Engineer: The surface this binder covers is mostly helical, with a hydrophobic stretch, a short loop and several charged side chains. It belongs to MdtR, a transcriptional repressor from Bacillus subtilis, and the binder is a nanobody, numbered sequentially along its chain.

The target sequence: MKSADQLMSDIQLSLQALFQKIQPEMLESMEKQGVTPAQLFVLASLKKHGSLKVSEIAERMEVKPSAVTLMADRLEQKNLIARTHNTKDRRVIDLSLTDEGDIKFEEVLAGRKAIMARYLSFLTEEEMLQAAHITAKLAQAAETDEKQNMKRGNG

The starting nanobody: QVQLVESGGGLVQPGGSLRLSCAASGFTVGSSRMTWVRQAPGKGPEWIAVIRGGIAINRTDSTKGRFTISRDNAKNTLYLQMTSLKPEDTALYYCAKYLGSDPFYFYRGPGTQVTVSS

Backbone model:
């Protein structure tokens, strides 16, 4: 029976090895789509929320609003997003995906899914279920811990 | 406009030291999750270290104990202190700012070349 310390070491090394293989492939897949990872973050945010103000995107990115405005110009030139005046305040600009932007983001997601599927193809159906459960549990714990650290402030 | 500009690379002899700098604008380094990445010719990128909330984590065993990530919030600058350099450390080094919780969304700089050769 492996000790808890040995099991923790095994998990850490395996995750590190997997990440070192997957991360470059994910980056290459996104680059083939002709948009930067930062631009894809904007598309993902708009897909999730429908439309967002520039300030809301800037908050999520933790950047100054001027950086988002510049990125929005480039995304609009590619016909991936549209700008509209906010119905409540004409001085506010809302951003939303175009049909082309939605298609582009879905293509990125499909590429990420294909990469993940190839790596997960060695698992049985039962192992896949367990892995999904275990990783979801860890992701939830990490999100809770992050909220606790933010309440204490950054050190 | 978000910019990350790396500097401090160059030619160095084995056993030497370099300090890489990453000057940032358009966001605050001190409140961001930042990383250093290197890419040697013909190899995939390798994530070296990450810093968040004043906590630095080395991500690569081969550089552990030799490379240290740090920051200067007043200068809005990220650093990578490299010591005991080896020829296998030869690579393009760049810094990156993560966006949200997904590790595949980030801004990066153009990088600075480090060449370790006798």
């Amino acid at each position: 029976m492996k000790s808890a310390d040995q099991l923790m070491s095994d998990i850490q090394l395996s995750l590190q090895a997997l990440f070192q293989k997957i991360q470059p492939e994910m980056l290459e897949s996104m680059e083939k789509q002709g948009v930067t990872p930062a631009q894809l973050f904007v598309l993902a945010s708009l897909k999730k929320h429908g439309s967002l103000k520039v300030s809301e995107i800037a908050e999520r990115m933790e950047v100054k609003p001027s950086a988002v405005t510049l990125m929005a110009d480039r995304l609009e030139q590619k016909n991936l997003i549209a700008r509209t005046h906010n119905t409540k305040d004409r001085r506010v600009i809302d951003l939303s995906l175009t049909d082309e932007g939605d298609i582009k983001f879905e293509e990125v997601l499909a590429g990420r899914k294909a990469i993940m599927a190839r790596y997960l193809s060695f698992l049985t159906e039962e192992e896949m279920l367990q892995a999904a459960h275990i990783t979801a549990k860890l992701a939830q714990a990490a999100e809770t811990d992050e909220k606790q650290n933010m309440k204490r402030g950054n050190g | 406009q978000v910019q990350l500009v790396e500097s401090g690379g160059g030619l160095v002899q084995p056993g030497g030291s370099l300090r890489l700098s990453c000057a940032a604008s358009g966001f605050t380094v001190g409140s961001s999750r930042m990383t250093w990445v290197r890419q040697a010719p013909g190899k995939g990128p390798e994530w070296i270290a990450v810093i968040r909330g004043g906590i630095a984590i080395n991500r690569t065993d081969s550089t552990k104990g030799r490379f240290t990530i740090s920051r200067d919030n007043a200068k809005n600058t990220l650093y990578l202190q490299m010591t005991s350099l080896k020829p296998e450390d030869t690579a393009l080094y760049y810094c990156a700012k993560y966006l949200g919780s997904d590790p595949f969304y980030f801004y990066r700089g153009p990088g600075t070349q480090v060449t370790v050769s006798s």

How do they meet?

Analyst: Every structure and outcome here is computed, and no affinity is measured. The binder's CDR3 loop lies across target L27, M30, P37, F41 and M61. Its N-terminus and CDR1 meet the target loop at V63 and K64, while its framework residues P45 and W47 rest against target P24 and Q23.

Engineer: Take T28D+G54D+Y98N+F106L. Binder F106 rests on target L27 and P37, binder Y98 grazes target Q23, and the other two make no lasting contact. Is binding impaired?

Analyst: Yes, it's predicted to be impaired, so the start remains the parent sequence. Binder L106 only brushes target P37 and A38, and the other new residues stay unengaged. Leucine may fill this spot less well than a ring, though its effect isn't isolated.

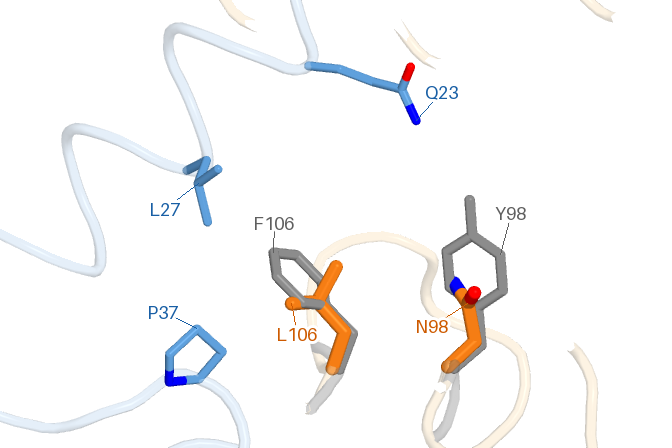
F106L and Y98N near target Q23, L27 and P37, with old side chains gray, new ones orange and target residues blue. Here and below, any dashes link polar atoms that lie close in one sampled model; only those that persist from model to model count as bonds in the text.

Engineer: Binder K97 forms a salt bridge with target E62, hydrogen-bonds to the target's M61 backbone and touches its V63. Binder F104 lies against target Q23, M26 and M30. Would you expect K97V+F104N to loosen the hold?

Analyst: Yes, the modelled hold loosens greatly, and no reliable binding arrangement emerges. Losing a charge pair and a hydrophobic ring together probably removes too much support.

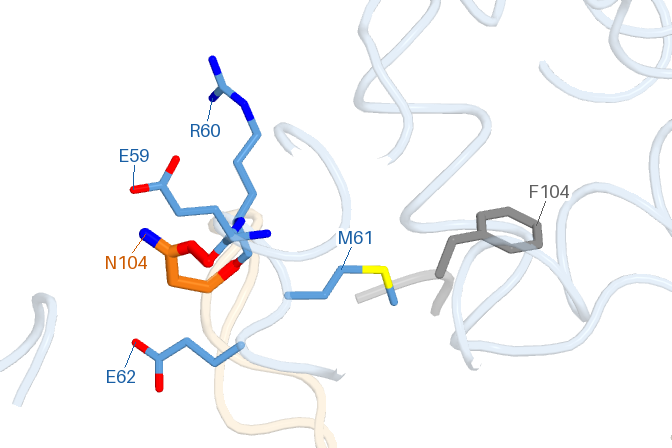
F104N, with the old binder laid onto the new pose, near target E59, R60, M61 and E62.

Engineer: Binder Y105 contacts target M30, L40, F41 and A44 and hydrogen-bonds to target R112. True or false: Y105G strengthens binding.

Analyst: False; predicted binding gets weaker, and the binder's placement becomes uncertain. Glycine has no side chain, so it presumably leaves that hydrophobic patch uncovered and makes the loop floppier.

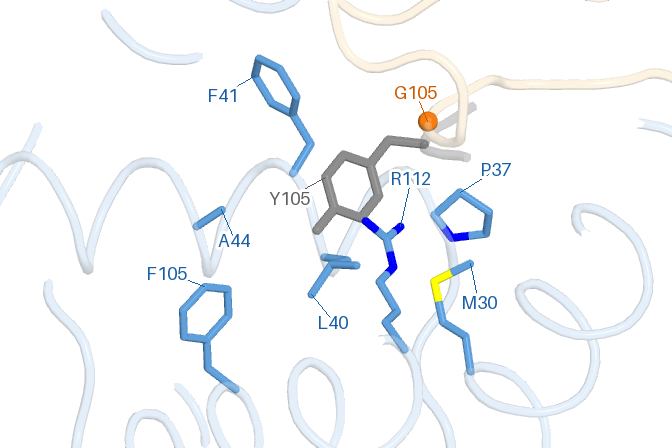
Y105G near target M30, L40, F41, A44 and R112.

Engineer: G53S+Y105M changes that same tyrosine, plus a binder glycine with no stable contact. Is binding impaired?

Analyst: Not at all; it's predicted to be enhanced, and this becomes the parent sequence. Binder M105 settles against target L40 and F41 without the hydrogen bond. Binder P45 gains target Q20 and Q23, and binder K97 bonds to the target's E62 backbone. Flexible, nonpolar methionine may suit the patch, but the serine could also contribute.

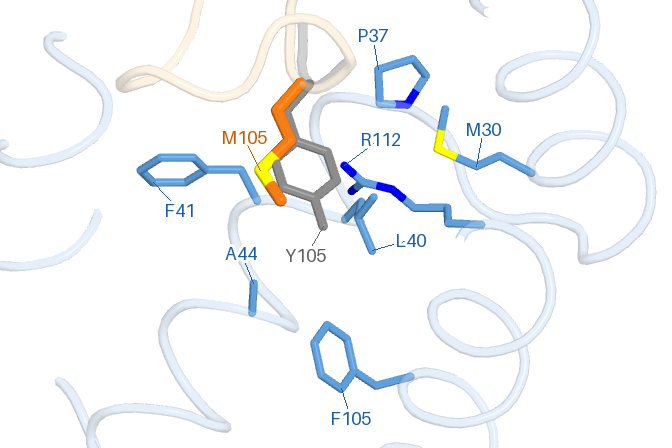
Y105M near target M30, L40, F41, A44 and R112.

Engineer: Binder R33 skims target E62, and binder M105 now covers target L40 and F41. Would you expect R33E+M105Y to loosen the hold?

Analyst: Yes, it loosens in the prediction. The tyrosine regains target A44 and R112, but binder E33 finds no partner, and the framework loses contacts with target F19, Q20 and Q23. Those losses, or repulsion between the new glutamate and target E62, may outweigh the restored hydrogen bond.

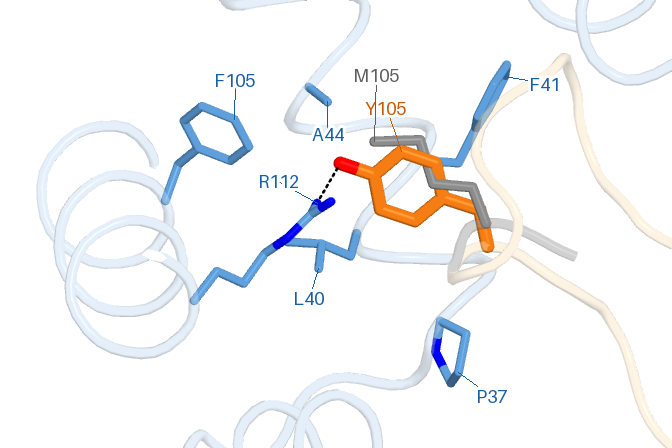
M105Y near target L40, F41, A44 and R112.

Engineer: Binder D102 has a salt bridge to target R112, and binder F106 sits on target L27 and P37. True or false: D102F+F106L strengthens binding.

Analyst: False; computed binding gets much weaker, with no dependable placement. The salt bridge is no longer possible and the side chain at 106 is smaller, apparently without compensation in this loop.

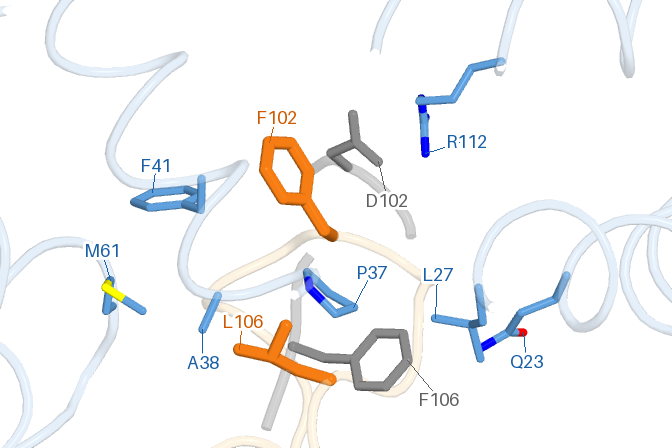
F106L and D102F near target L27, P37, F41 and R112.

Engineer: S53G+D102F replaces the same aspartate and reverts binder S53, which has no regular partner. Is binding impaired?

Analyst: Yes, severely, according to the prediction, and again the docking is unresolved. Both designs share D102F, which suggests that this parent sequence relies on the charge pair or cannot accommodate a ring there.

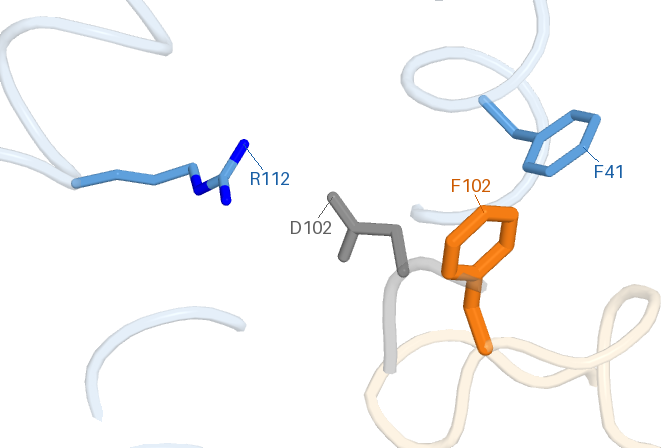
D102F near target F41 and R112.

Engineer: Consider R33E+S53G+M105Y+F106L. The arginine grazes target E62, the serine is free, the methionine meets target L40 and F41, and the phenylalanine meets target L27 and P37. Would you expect a looser hold?

Analyst: Yes, the modelled hold loosens. Binder Y105 spreads over target M30, P37, L40, F41 and A44 and bonds to target R112, but binder L106 only skims target P37 and A38. Binder Q1 and P45 also lose contacts. A well-seated tyrosine seems insufficient to offset the rest.

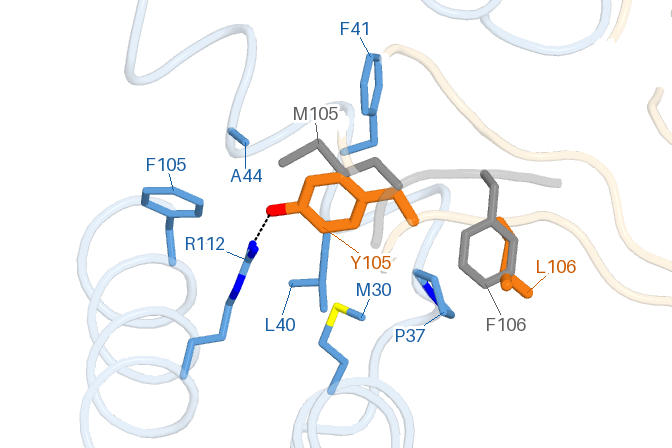
M105Y and F106L near target M30, P37, L40, F41 and R112.

Engineer: Binder G26 bonds backbone to backbone with target K64, binder R59 brushes target Q12, and binder L99 touches target A38, F41 and M61. The methionine is as before. True or false: G26W+R59Q+L99F+M105Y strengthens binding.

Analyst: False; predicted binding is essentially unchanged, so the parent sequence stays. Binder W26 keeps the backbone bond and adds target S66, A67 and L70, while the other replacements keep their predecessors' partners. Some framework contacts disappear, perhaps cancelling the gain.

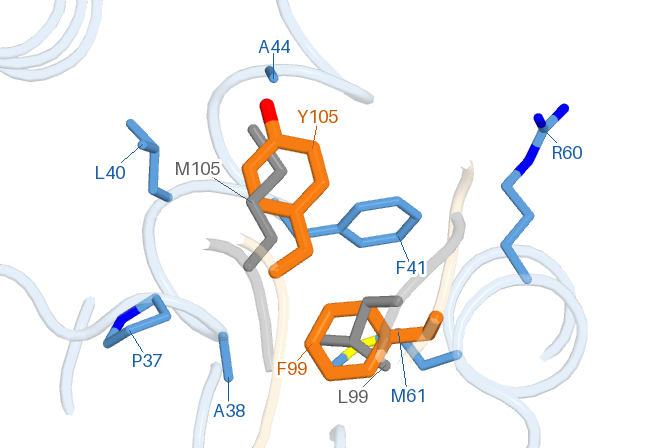
M105Y and L99F near target A38, L40, F41 and M61.

Engineer: R59L+L99V+G100V+M105Y revisits three of those positions and adds binder G100, which lightly touches target F41. Is binding impaired?

Analyst: Yes, heavily impaired in the prediction, with no trustworthy complex to inspect. Valines branch close to the backbone, so two in a row might distort CDR3, but that is conjecture.

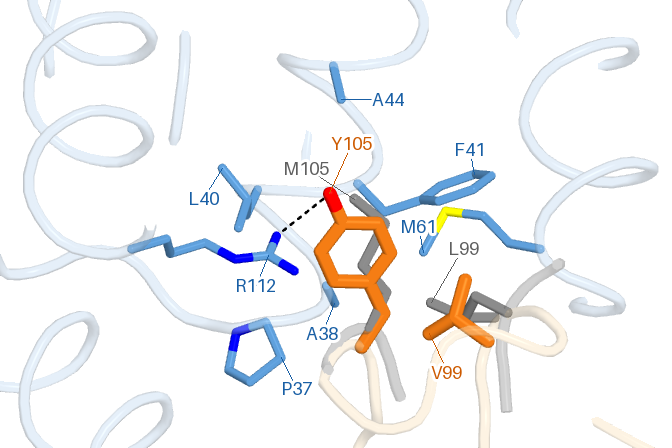
M105Y and L99V near target A38, L40, F41 and M61.

Engineer: Now G100K+D102F+M105Y+F106L. The glycine brushes target F41, the aspartate pairs with target R112, the methionine covers target L40 and F41, and the phenylalanine covers target L27 and P37. Would you expect the hold to loosen?

Analyst: No, it's predicted to tighten greatly, and this becomes the parent sequence. The loop's residues trade partners. Binder F102 takes target P37, L40 and F41; binder Y105 moves to target L27 and P37; and binder L106 fits against target A38, F41 and M61. Binder K100 just reaches target E146.

D102F+F106L alone fares very poorly from the same parent sequence, so G100K, M105Y or both change what that pair does. The likely benefit is a rearranged loop that covers the hydrophobic surface better.

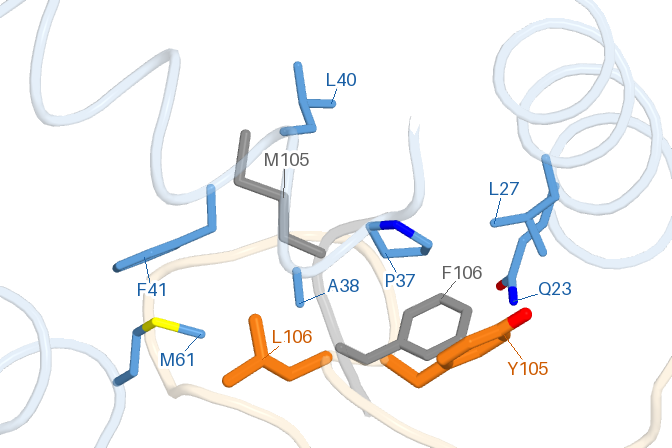
F106L and M105Y near target L27, P37, A38, F41 and M61.

Engineer: Binder F104 now lies against target Q23, M26, L27 and M30. True or false: F104M strengthens binding.

Analyst: False; computed binding is about the same, and the phenylalanine stays. Binder M104 contacts target M30 and P37, and binder D61 gains a hydrogen bond to target Q12. Another sizeable hydrophobic side chain can apparently serve in this setting.

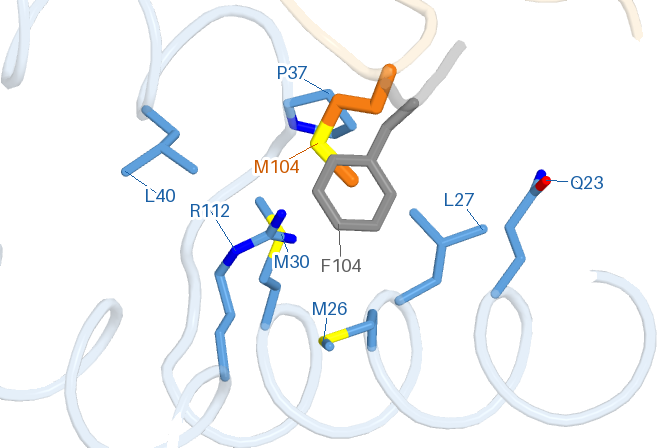
F104M near target Q23, M26, L27, M30 and P37.

Engineer: A56T+F104G+Y105F+L106F replaces that ring, a noncontacting alanine, the tyrosine on target L27 and P37, and the leucine on target A38, F41 and M61. Is binding impaired?

Analyst: Yes, predicted binding falls sharply, and the binder has no clear position. Glycine at 104 plausibly leaves a hydrophobic gap, although the other replacements may add to the damage.

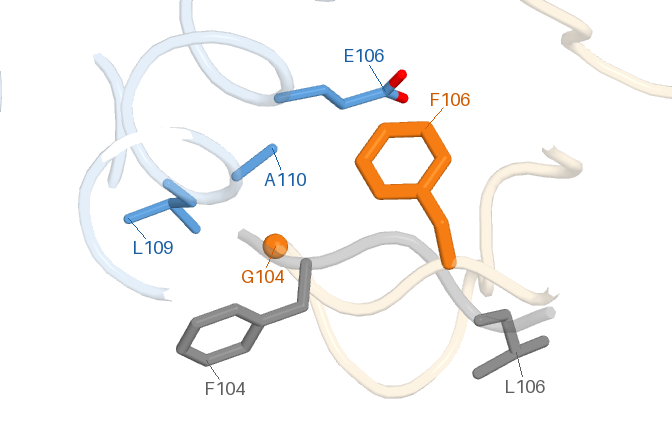
F104G and L106F, with the old binder laid onto the new pose, near target E106, L109 and A110.

Engineer: Binder P103 makes no consistent contact in this parent sequence. Would you expect P103F to loosen the hold?

Analyst: No, the modelled hold tightens slightly, and the replacement joins the parent sequence. Binder F103 reaches target F19 and Q23. As the only replacement, it earns the modest credit, probably by bringing a ring against an aromatic neighbour.

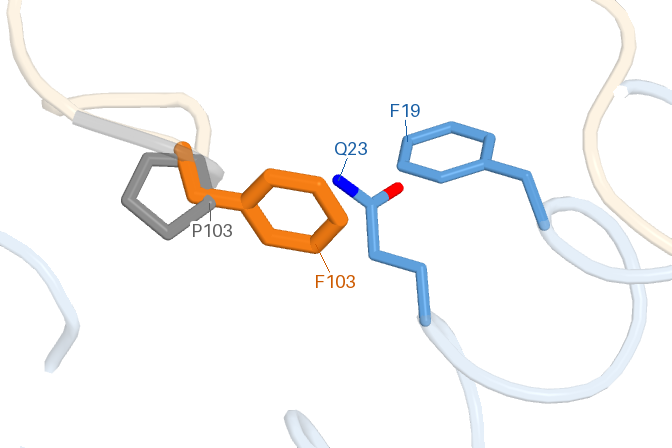
P103F near target F19 and Q23.

Engineer: Binder L99 touches target F41, M61 and E62, and binder Y105 touches target L27 and P37. Binder L106 and Y107 share target A38 and M61, with the leucine also on target F41. True or false: L99N+Y105L+L106W+Y107V strengthens binding.

Analyst: False; expected binding gets far weaker, and no convincing complex forms. One side chain turns polar, two shrink and one grows, which probably spoils the fit to the hydrophobic surface.

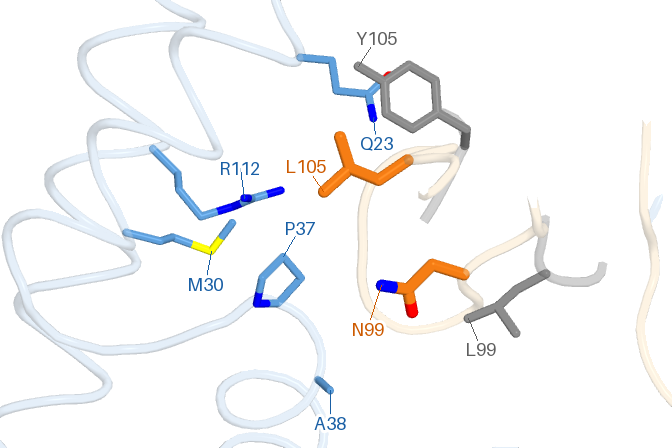
L99N and Y105L, with the old binder laid onto the new pose, near target Q23, M30, P37, A38 and R112.

Engineer: Neither binder V29 nor binder G54 steadily engages the target. Is binding impaired by V29I+G54N?

Analyst: No, it's predicted to be preserved, and the parent sequence stays. The new residues don't engage either, which may be why they matter little, even though some framework contacts slip.

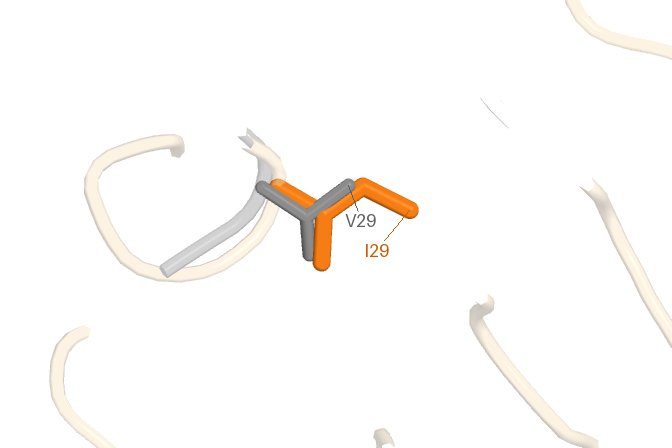
V29I, with no target residue close enough to draw.

Engineer: Binder L99 still meets target F41, M61 and E62, while binder F104 spans target Q23, M26, L27, M30, P37 and L40. Would you expect L99F+F104M to loosen the hold?

Analyst: Yes, the computed hold loosens. Binder F99 retains only target F41, and binder M104 only target L27, M30 and P37, though binder R33 gains a salt bridge to target E146. Each replacement appears in an earlier neutral design, so the cost may come from combining them or from the changed loop around them.

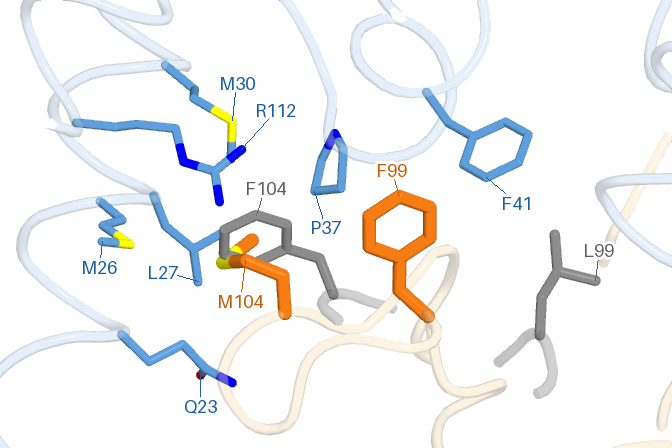
F104M and L99F near target Q23, L27, M30, P37 and F41.

Engineer: Binder K100 now forms a salt bridge with target E146, and binder F103 rests on target F19 and Q23. Binder R33 and Y98 lack steady partners. True or false: R33E+Y98G+K100G+F103P strengthens binding.

Analyst: False; predicted binding gets weaker. Binder P103 makes a backbone hydrogen bond to target Q23, and the other new residues hold nothing. Losing the salt bridge and the ring is a plausible cause, but their shares can't be separated.

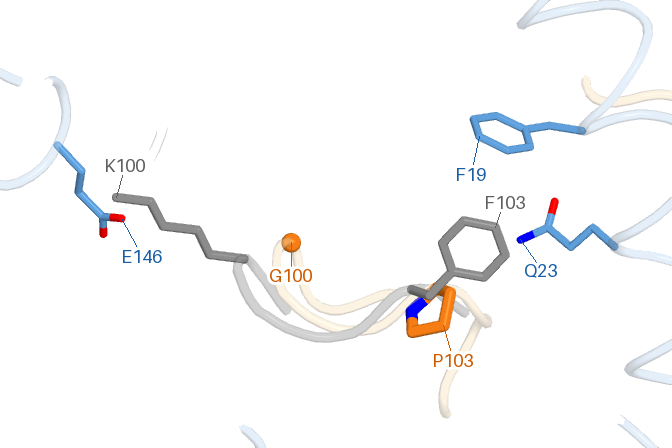
F103P and K100G near target F19, Q23 and E146.

Engineer: G26K+F103N replaces that same ring and the glycine bonded to the target's K64 backbone. Is binding impaired?

Analyst: Yes, impaired in the prediction. Binder K26 keeps the backbone bond and adds a hydrogen bond to target S66, but binder N103 is disengaged and binder K100 loses its salt bridge. A small polar side chain seems a poor substitute beside target F19, though the new lysine may share the blame.

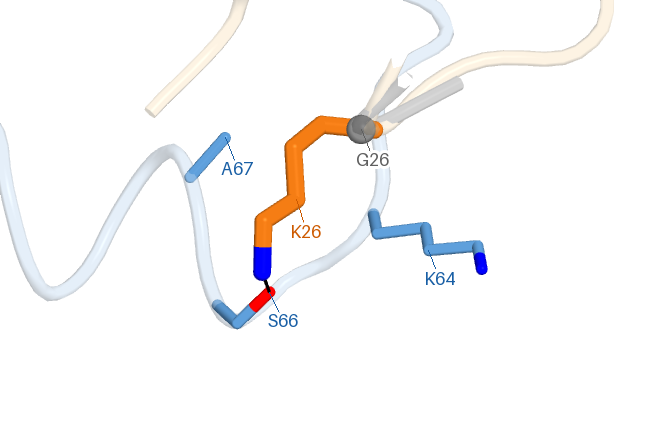
G26K near target K64, S66 and A67.

Engineer: Which design comes out best overall?

Analyst: The one carrying G53S+G100K+D102F+P103F+F106L, with tyrosine back at 105. It is predicted to bind far better than the start, with a confidently modelled interface.

Its sequence: QVQLVESGGGLVQPGGSLRLSCAASGFTVGSSRMTWVRQAPGKGPEWIAVIRSGIAINRTDSTKGRFTISRDNAKNTLYLQMTSLKPEDTALYYCAKYLKSFFFYLYRGPGTQVTVSS

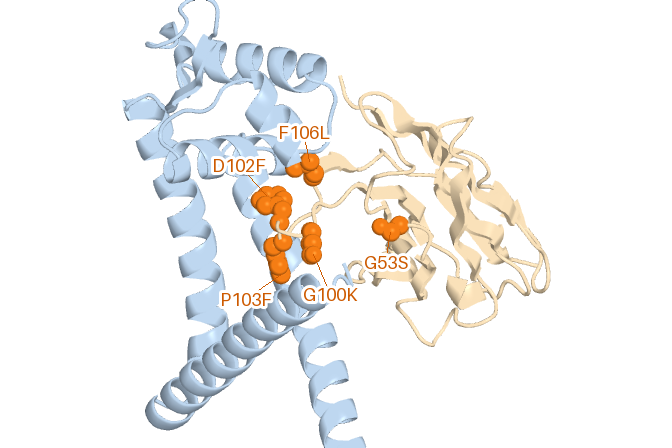
The whole final complex, with the target pale blue, the binder pale orange and side chains that differ from the start as orange spheres.

Engineer: So what does this target want from a binder?

Analyst: The predictions favor a hydrophobic CDR3 supported by lysines. Binder F102 covers target P37 and F41, binder F103 meets target F19, and binder Y105 covers target L27 and P37. Position 104 suits a large nonpolar side chain against target M30, with phenylalanine the safer choice. Binder L99, L106 and Y107 gather around target M61, while binder K97 and K100 pair with target E62 and E146, respectively.

Outside CDR3, binder V2 and F27 cover target V63, and binder P45 and W47 lie along the target helix around Q20. Binder position 26 bonds through its backbone with every side chain tried.

The predictions disfavor glycine at 105, and designs that put small or polar residues at 99, 103 or 104 also fare worse, though always alongside other replacements. They favor F102 and L106 only in company with K100 and Y105, so the loop is best judged as a unit.